User: An aspartate sits in a helix of my target, an archaeal DUF1922 domain-containing protein. How does this nanobody meet it and the surface around it?

Target: MKDRYVVAECPRCHTLLVADARYKSKTCPKCGSRIPIDSLKVIQTARDSREARMILSEAKARRGGVGPKMI

Starting nanobody: QVQLQESGGGLVQAGGSLRLSCTASGRTSSTVAVGWFRQAPGKEREFVATVNLLRGSTDYADSVKGRFTISRDNAKNTVYLQMNSLKPEDTAVYYCAASRYPSRFTEETVDYWGQGTQVTVSS

Computed backbone of the complex, before any changes:
Amino acid sequence: MKDRYVVAECPRCHTLLVADARYKSKTCPKCGSRIPIDSLKVIQTARDSREARMILSEAKARRGGVGPKMI
Amino acid sequence: QVQLQESGGGLVQAGGSLRLSCTASGRTSSTVAVGWFRQAPGKEREFVATVNLLRGSTDYADSVKGRFTISRDNAKNTVYLQMNSLKPEDTAVYYCAASRYPSRFTEETVDYWGQGTQVTVSS
């Protein structure tokens, strides 16, 4: 296993999350759903938690500040 | 965008071996499963093998279990299909495929396809 973390969207509530791929599931931090990690559509993988947090922050910025407001 | 390039196809005698390669380029950081489908003339494309890039686990169609082995070389962004004990019924165009889902490797979940490479097994 080269990359340990995935950044993805919760399939239930669509919030962005980080999941540790060593585990089989992730509890969504927003809606509480328990999600099998192998069911996630991956936005990007990361080697460690610091990289994963940076990717998550960048994805949130694109969604909330720059990206979604497109007219 | 991810580009997939297959190589290693050709003509081989029944009982022989071939190794197919699939090299990925572009934004590969979201690609977490890679595998192979094949399509014989007049038939639907069928699943052959996949590797989950997060866990290293593999899966195979029943028709190729014990004869085919999928593996990866992370340094080269390359996945291999070693095909041993080839039979005429293995004759097909073999497509490399990649997905942003780690499992559920189906035509519906595949995000990127290669152009295909012909494998012909003579009797």

Reply: That is target Asp38, which forms a salt bridge with Arg55 in the nanobody's CDR2 loop. CDR3 lies along target residues 38 to 42, and CDR1 reaches target Val42, Gln44 and Thr45. Numbering is sequential along each chain, without an antibody scheme. All structures and binding effects here are computed, not measured.

User: Taking that nanobody as the reference, what happens with the swaps Arg55Asn + Tyr101Arg + Ser103Asn?

Reply: Besides its salt bridge, Arg55 hydrogen-bonds to the backbone of target Ala21 and Tyr23. Tyr101 rests against target Ser39, Leu40 and Lys41, and Ser103 bonds to the backbone of target Asp38. Predicted affinity is much lower. No reliable pose emerges; losing the salt bridge may contribute, but the three effects cannot be separated.

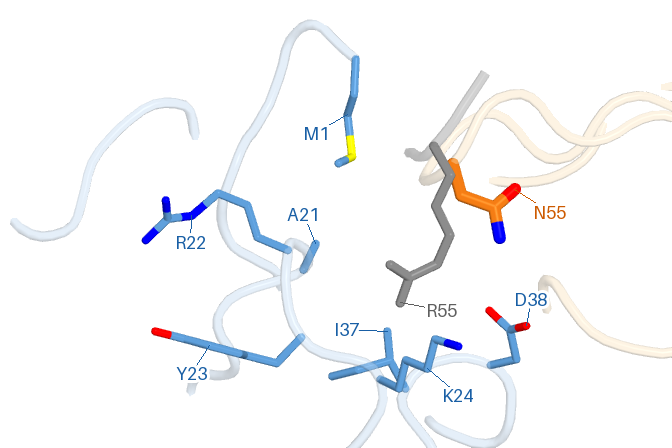
Arg55Asn near target Ala21, Tyr23 and Asp38, with the old side chain gray, the new one orange and target residues blue. In every panel, a dashed line is a polar contact in that particular model; some don't hold up in repeat predictions, and the text doesn't count them.

User: What about Ser29Ala + Tyr101Phe + Ser103Thr?

Reply: Ser29 touches target Gln44 and hydrogen-bonds with Thr45, while the other two cover target Asp38 to Lys41. This design is predicted to weaken binding. Its placement is uncertain, so the missing hydroxyls at 29 and 101 are only possible causes.

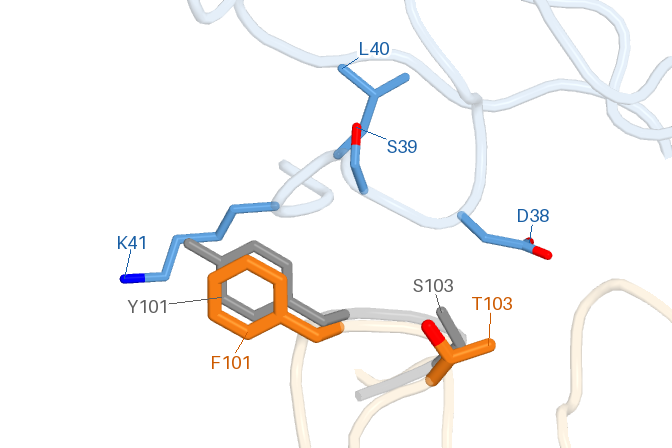
Tyr101Phe + Ser103Thr beside target Asp38 to Lys41.

User: And Asn52Pro + Tyr101Ser + Pro102Arg + Ser103Trp?

Reply: Asn52 grazes target Asp38, Pro102 leans on it and Ser103 bonds to its backbone, with Tyr101 covering the adjoining stretch. Predicted affinity is far lower, and the complex is poorly defined. Changing three consecutive residues may reshape CDR3.

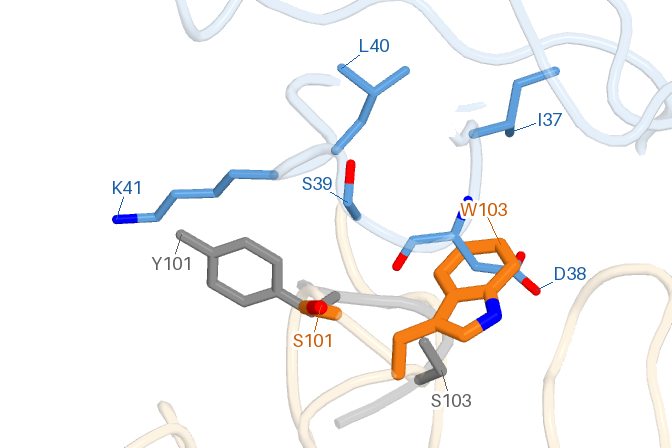
Tyr101Ser + Ser103Trp laid onto the earlier pose, beside target Ile37 to Lys41.

User: How does Leu54Ile + Arg100Ser + Tyr101His fare?

Reply: Leu54 contacts target Val6. Arg100 and Tyr101 both lie against target Lys41, and Arg100 pairs backbones with target Val42. The swaps are predicted to weaken binding greatly. Without a dependable structure, no particular contact explains it.

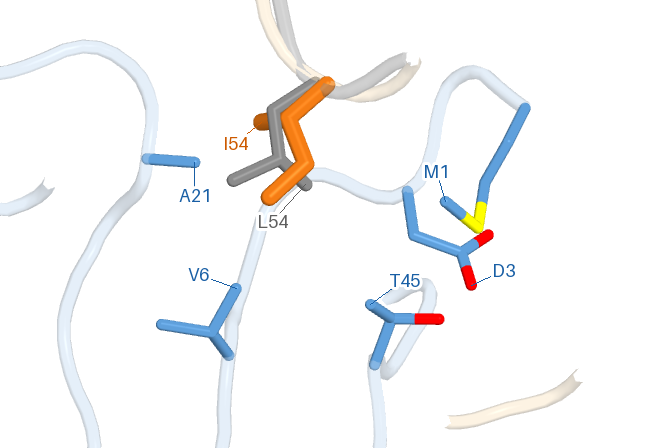
Leu54Ile near target Val6, Ala21 and Thr45.

User: What does Arg100Gln do alone?

Reply: Arg100 holds its positive charge near that of target Lys41. With glutamine, predicted affinity is lower. Gln100 keeps the packing and backbone pairing and adds a hydrogen bond to the backbone of target Val42, so the contacts do not explain the loss.

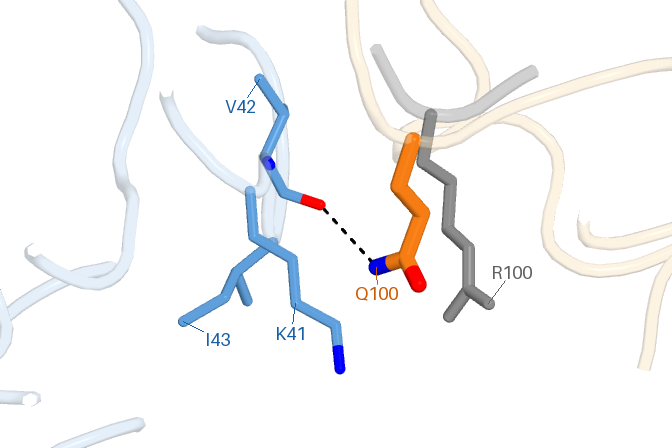
Arg100Gln beside target Lys41, Val42 and Ile43.

User: What about Thr31Val + Leu54Phe + Pro102Ile + Ser103Arg?

Reply: Thr31 has no stable partner, Leu54 meets target Val6, and the other two meet target Asp38. Predicted affinity is much lower, with no trustworthy pose. Three larger side chains at the interface might crowd it.

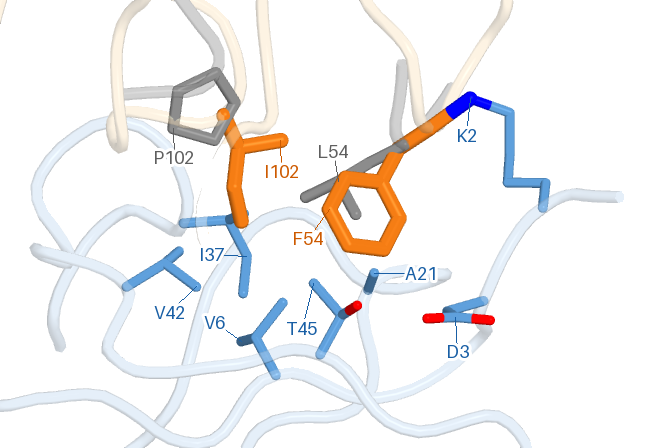
Leu54Phe + Pro102Ile near target Val6, Ile37 and Val42.

User: And Tyr101Asp?

Reply: The tyrosine spans target Ser39, Leu40 and Lys41. This swap is predicted to weaken binding sharply, and the nanobody finds no clear position. A small carboxylate probably cannot replace the ring's broad packing, even with a lysine nearby.

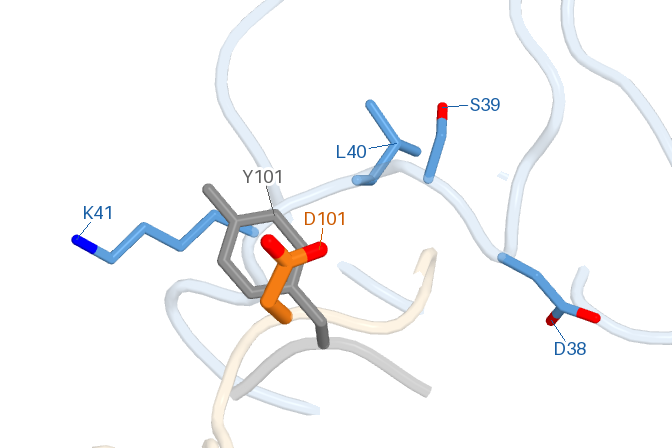
Tyr101Asp laid onto the earlier pose, beside target Asp38 to Lys41.

User: What happens with Ser29Asn?

Reply: Ser29 lies against target Gln44 and uses its backbone to bond with target Thr45. Predicted affinity is higher, and this design becomes the reference. Asn29 makes the same contacts, which leaves the gain unexplained.

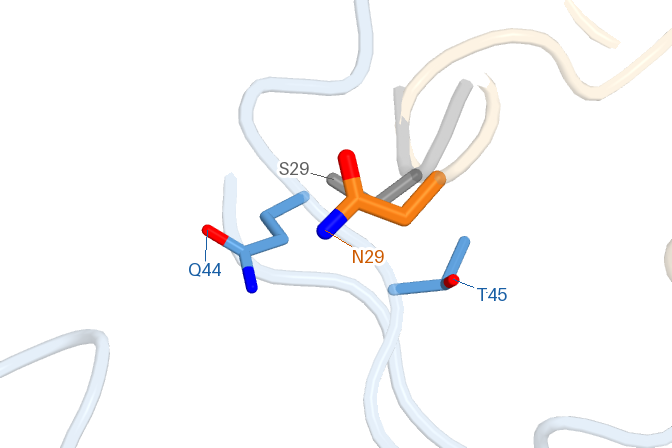
Ser29Asn beside target Gln44 and Thr45.

User: From there, how about Val32Pro + Tyr101Phe + Pro102Ile + Ser103Asn?

Reply: Val32 touches target Val42, and the CDR3 trio covers target Asp38 to Lys41. The combination is predicted to weaken binding. Pro32 and Ile102 keep their predecessors' partners, Asn103 pairs backbones with target Asp38 and touches Ser39, and binder Asn29 and Leu54 gain contacts with target Thr45. Phe101, however, retains only target Lys41, and that narrower coverage may outweigh the gains.

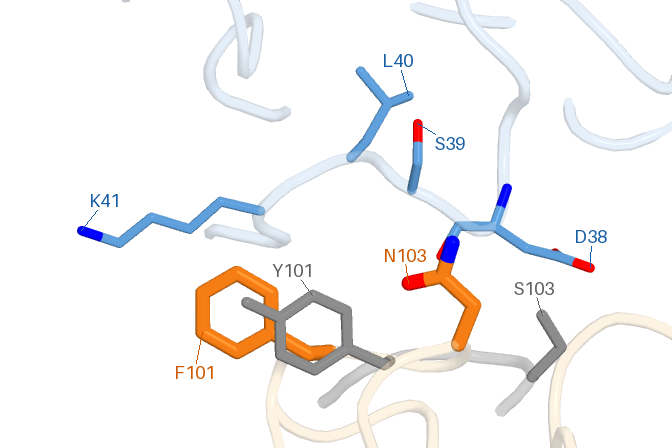
Tyr101Phe + Ser103Asn beside target Asp38 to Lys41.

User: What does Tyr101Trp do alone?

Reply: In the reference, Tyr101 still covers target Ser39 to Lys41. Predicted affinity is far lower with tryptophan. No convincing pose shows why, though the larger ring may fit poorly among this design's other residues.

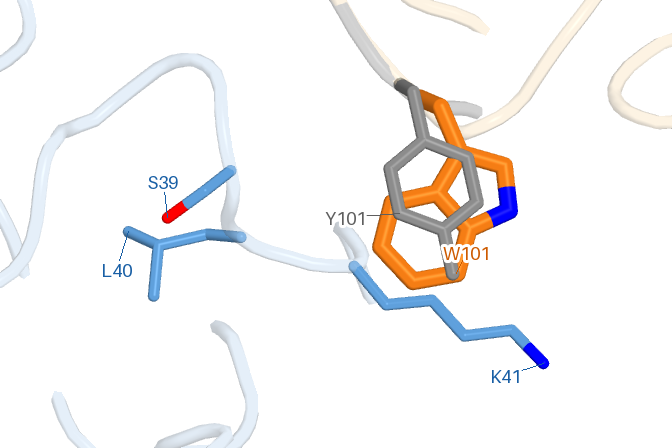
Tyr101Trp beside target Ser39, Leu40 and Lys41.

User: And Asn29Asp + Arg55Gly + Arg100Trp?

Reply: Asn29 bonds with target Thr45, Arg55 with target Asp38, and Arg100 with target Val42. These swaps are predicted to weaken binding greatly, leaving the arrangement unresolved. Glycine cannot supply any of the side-chain bonds of Arg55, which is one plausible cause.

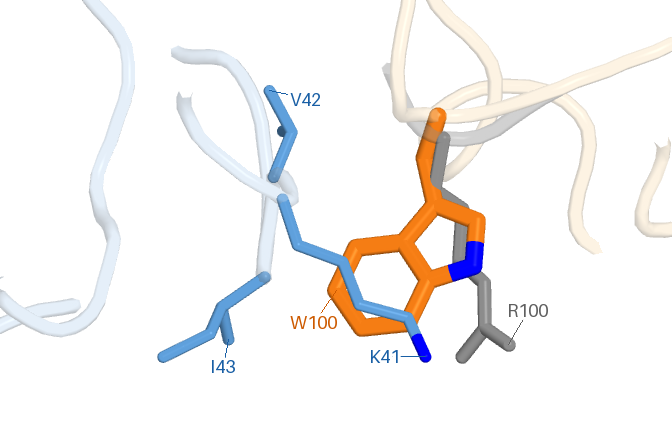
Arg100Trp laid onto the earlier pose, beside target Lys41 to Ile43.

User: How does Asn29Ser + Thr31Ile + Val34Met + Ser103Arg fare?

Reply: Asn29 meets target Gln44 and Thr45, and Ser103 meets target Asp38, while Thr31 and Val34 make no lasting contact. Predicted affinity is much lower, and the pose is unreliable. The design undoes the favorable swap at 29, but the other changes may also cost something.

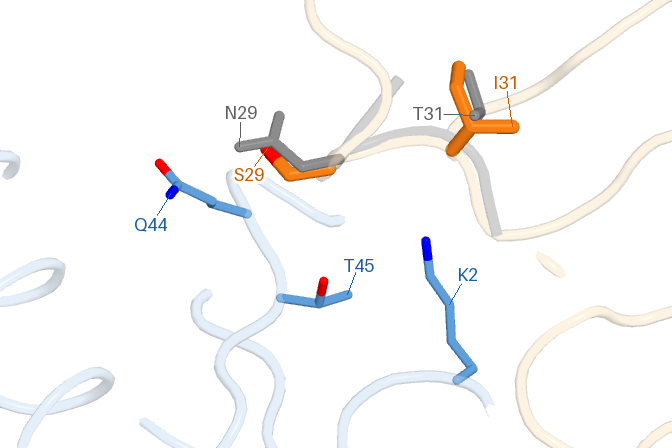
Asn29Ser + Thr31Ile near target Lys2, Gln44 and Thr45.

User: What about Leu54Asp?

Reply: In the reference, Leu54 nestles against target Val6 and Ala21. Aspartate is predicted to weaken binding severely. There is no firm pose, but taking a charge out of water and setting it against nonpolar side chains is probably costly.

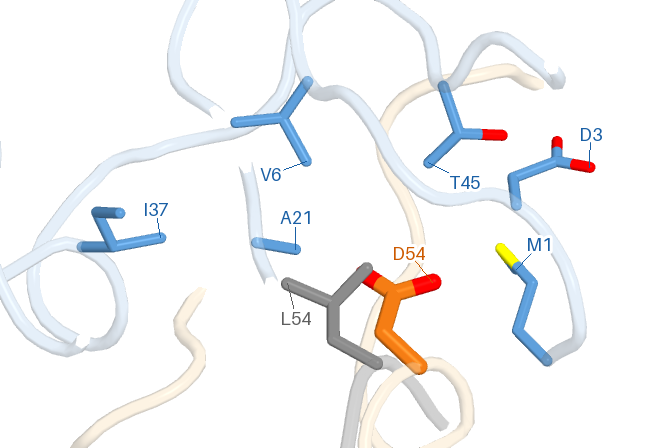
Leu54Asp laid onto the earlier pose, near target Asp3, Val6 and Ala21.

User: And Thr31Val + Arg100Gln + Tyr101Trp + Asp111Ser?

Reply: Thr31 lacks a steady partner, Arg100 and Tyr101 lie along target Ser39 to Val42, and Asp111 only brushes target Lys41. Predicted affinity is higher, so all four swaps enter the reference. Gln100 adds a bond to the backbone of target Val42, Trp101 covers target Ser39 to Lys41, and Val31 and Ser111 make no consistent contact.

The swaps at 100 and 101 each lower predicted affinity when made alone, so their effects appear to depend on context. Perhaps glutamine leaves room for tryptophan, or the other swaps adjust the loops, but no single one can take the credit.

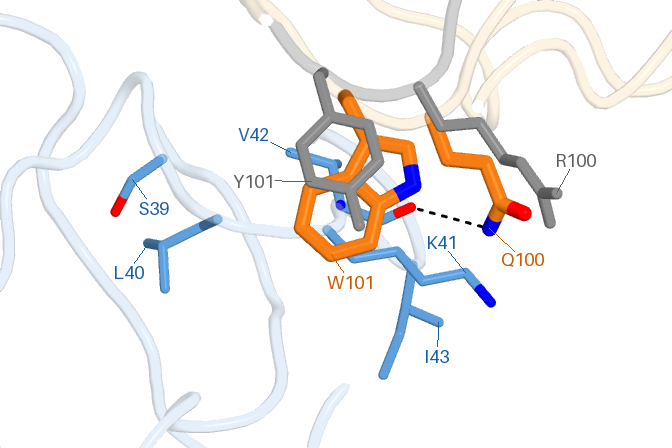
Arg100Gln + Tyr101Trp beside target Ser39 to Ile43.

User: What happens with Arg27Lys + Ser103Asn + Val110Ile?

Reply: Arg27 skims target Gln44, Ser103 bonds to the backbone of target Asp38, and Val110 has no regular target contact. The design is predicted to strengthen binding and becomes the reference. Lys27 settles against target Gln44, while Asn103 keeps the serine's bond and adds packing and backbone pairing with target Asp38. Ile110 gains no partner. Either closer contact could help, though neither is isolated.

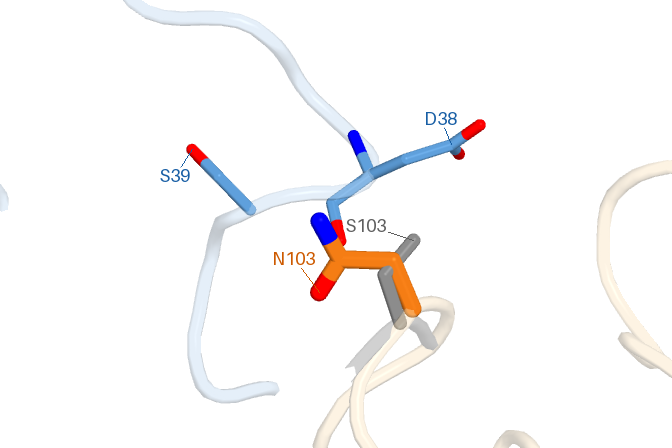
Ser103Asn beside target Asp38 and Ser39.

User: How about Arg55Ile + Trp101Phe + Pro102Ile?

Reply: Arg55 links target Ala21, Tyr23 and Asp38, Trp101 covers target Ser39 to Lys41, and Pro102 now touches target Asp38 and Val42. Predicted affinity is far lower, with no settled pose. Losing the arginine's polar bonds and shrinking the ring may both matter.

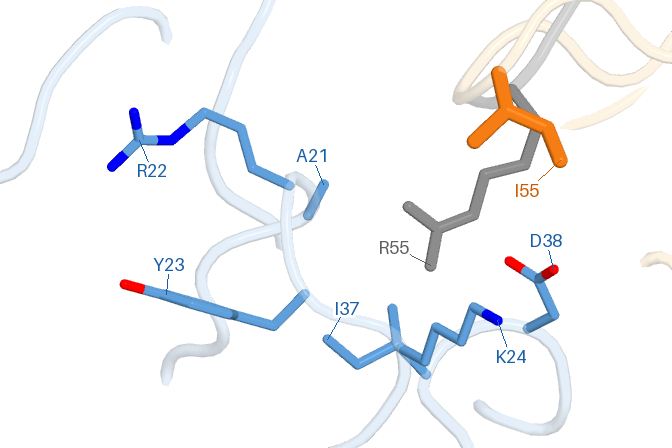
Arg55Ile laid onto the earlier pose, near target Ala21, Tyr23 and Asp38.

User: And Leu54Gln + Arg55Leu + Asn103Asp?

Reply: Leu54 now rests on target Met1 and Val6, while Arg55 and Asn103 both engage target Asp38. This set is predicted to weaken binding greatly. The geometry is uncertain, but removing a positive charge and adding a negative one near that aspartate could turn attraction into repulsion.

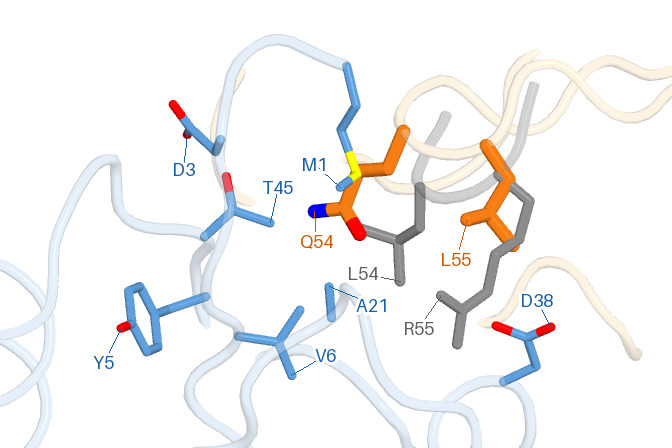
Leu54Gln + Arg55Leu laid onto the earlier pose, near target Met1, Val6 and Asp38.

User: What about Arg55Lys + Gln100Tyr + Trp101Asp + Asn103Gly?

Reply: Arg55 and Asn103 hold target Asp38, and Gln100 and Trp101 follow target Ser39 to Val42. Predicted affinity is much lower, and no credible pose results. Aspartate at 101 is a suspect, given its effect alone, so this does not show whether lysine could serve at 55.

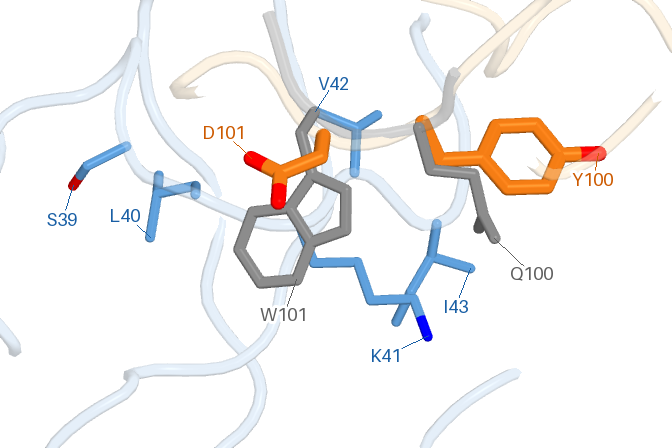
Gln100Tyr + Trp101Asp laid onto the earlier pose, beside target Ser39 to Ile43.

User: Which design comes out best overall?

Reply: The one carrying Arg27Lys + Ser29Asn + Thr31Val + Arg100Gln + Tyr101Trp + Ser103Asn + Val110Ile + Asp111Ser. Its predicted affinity is much higher than the starting nanobody's, and its interface is modelled with moderate confidence.

Final nanobody: QVQLQESGGGLVQAGGSLRLSCTASGKTNSVVAVGWFRQAPGKEREFVATVNLLRGSTDYADSVKGRFTISRDNAKNTVYLQMNSLKPEDTAVYYCAASQWPNRFTEETISYWGQGTQVTVSS

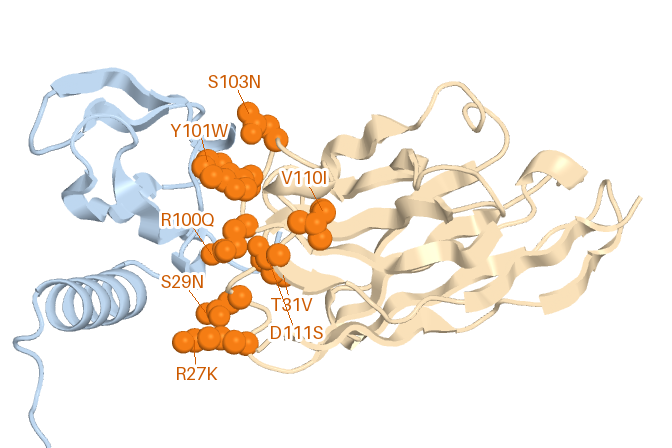
The whole final complex, with the target pale blue, the nanobody pale orange and side chains that differ from the start as orange spheres.

User: So what does this target want from a binder?

Reply: In CDR2, the predictions favor a nonpolar leucine at 54 against target Val6, and arginine at 55 to join target Asp38 with the backbone of Ala21 and Tyr23. Every design replacing that arginine has much lower predicted affinity, though each carries other swaps too.

In CDR3, they favor an aromatic ring at 101 across target Ser39 to Lys41: tyrosine, or tryptophan together with Gln100, Val31 and Ser111. Position 100 pairs backbones with target Val42, while proline at 102 and a neutral, polar asparagine at 103 fit against target Asp38. In CDR1, asparagine at 29 is favored for hydrogen bonding along target Gln44 and Thr45, with Lys27 and Val32 supplying packing.

The predictions argue against aspartate at 54 or 101, and against judging a swap without its neighbors, since one that is unfavorable alone can belong to a favorable combination.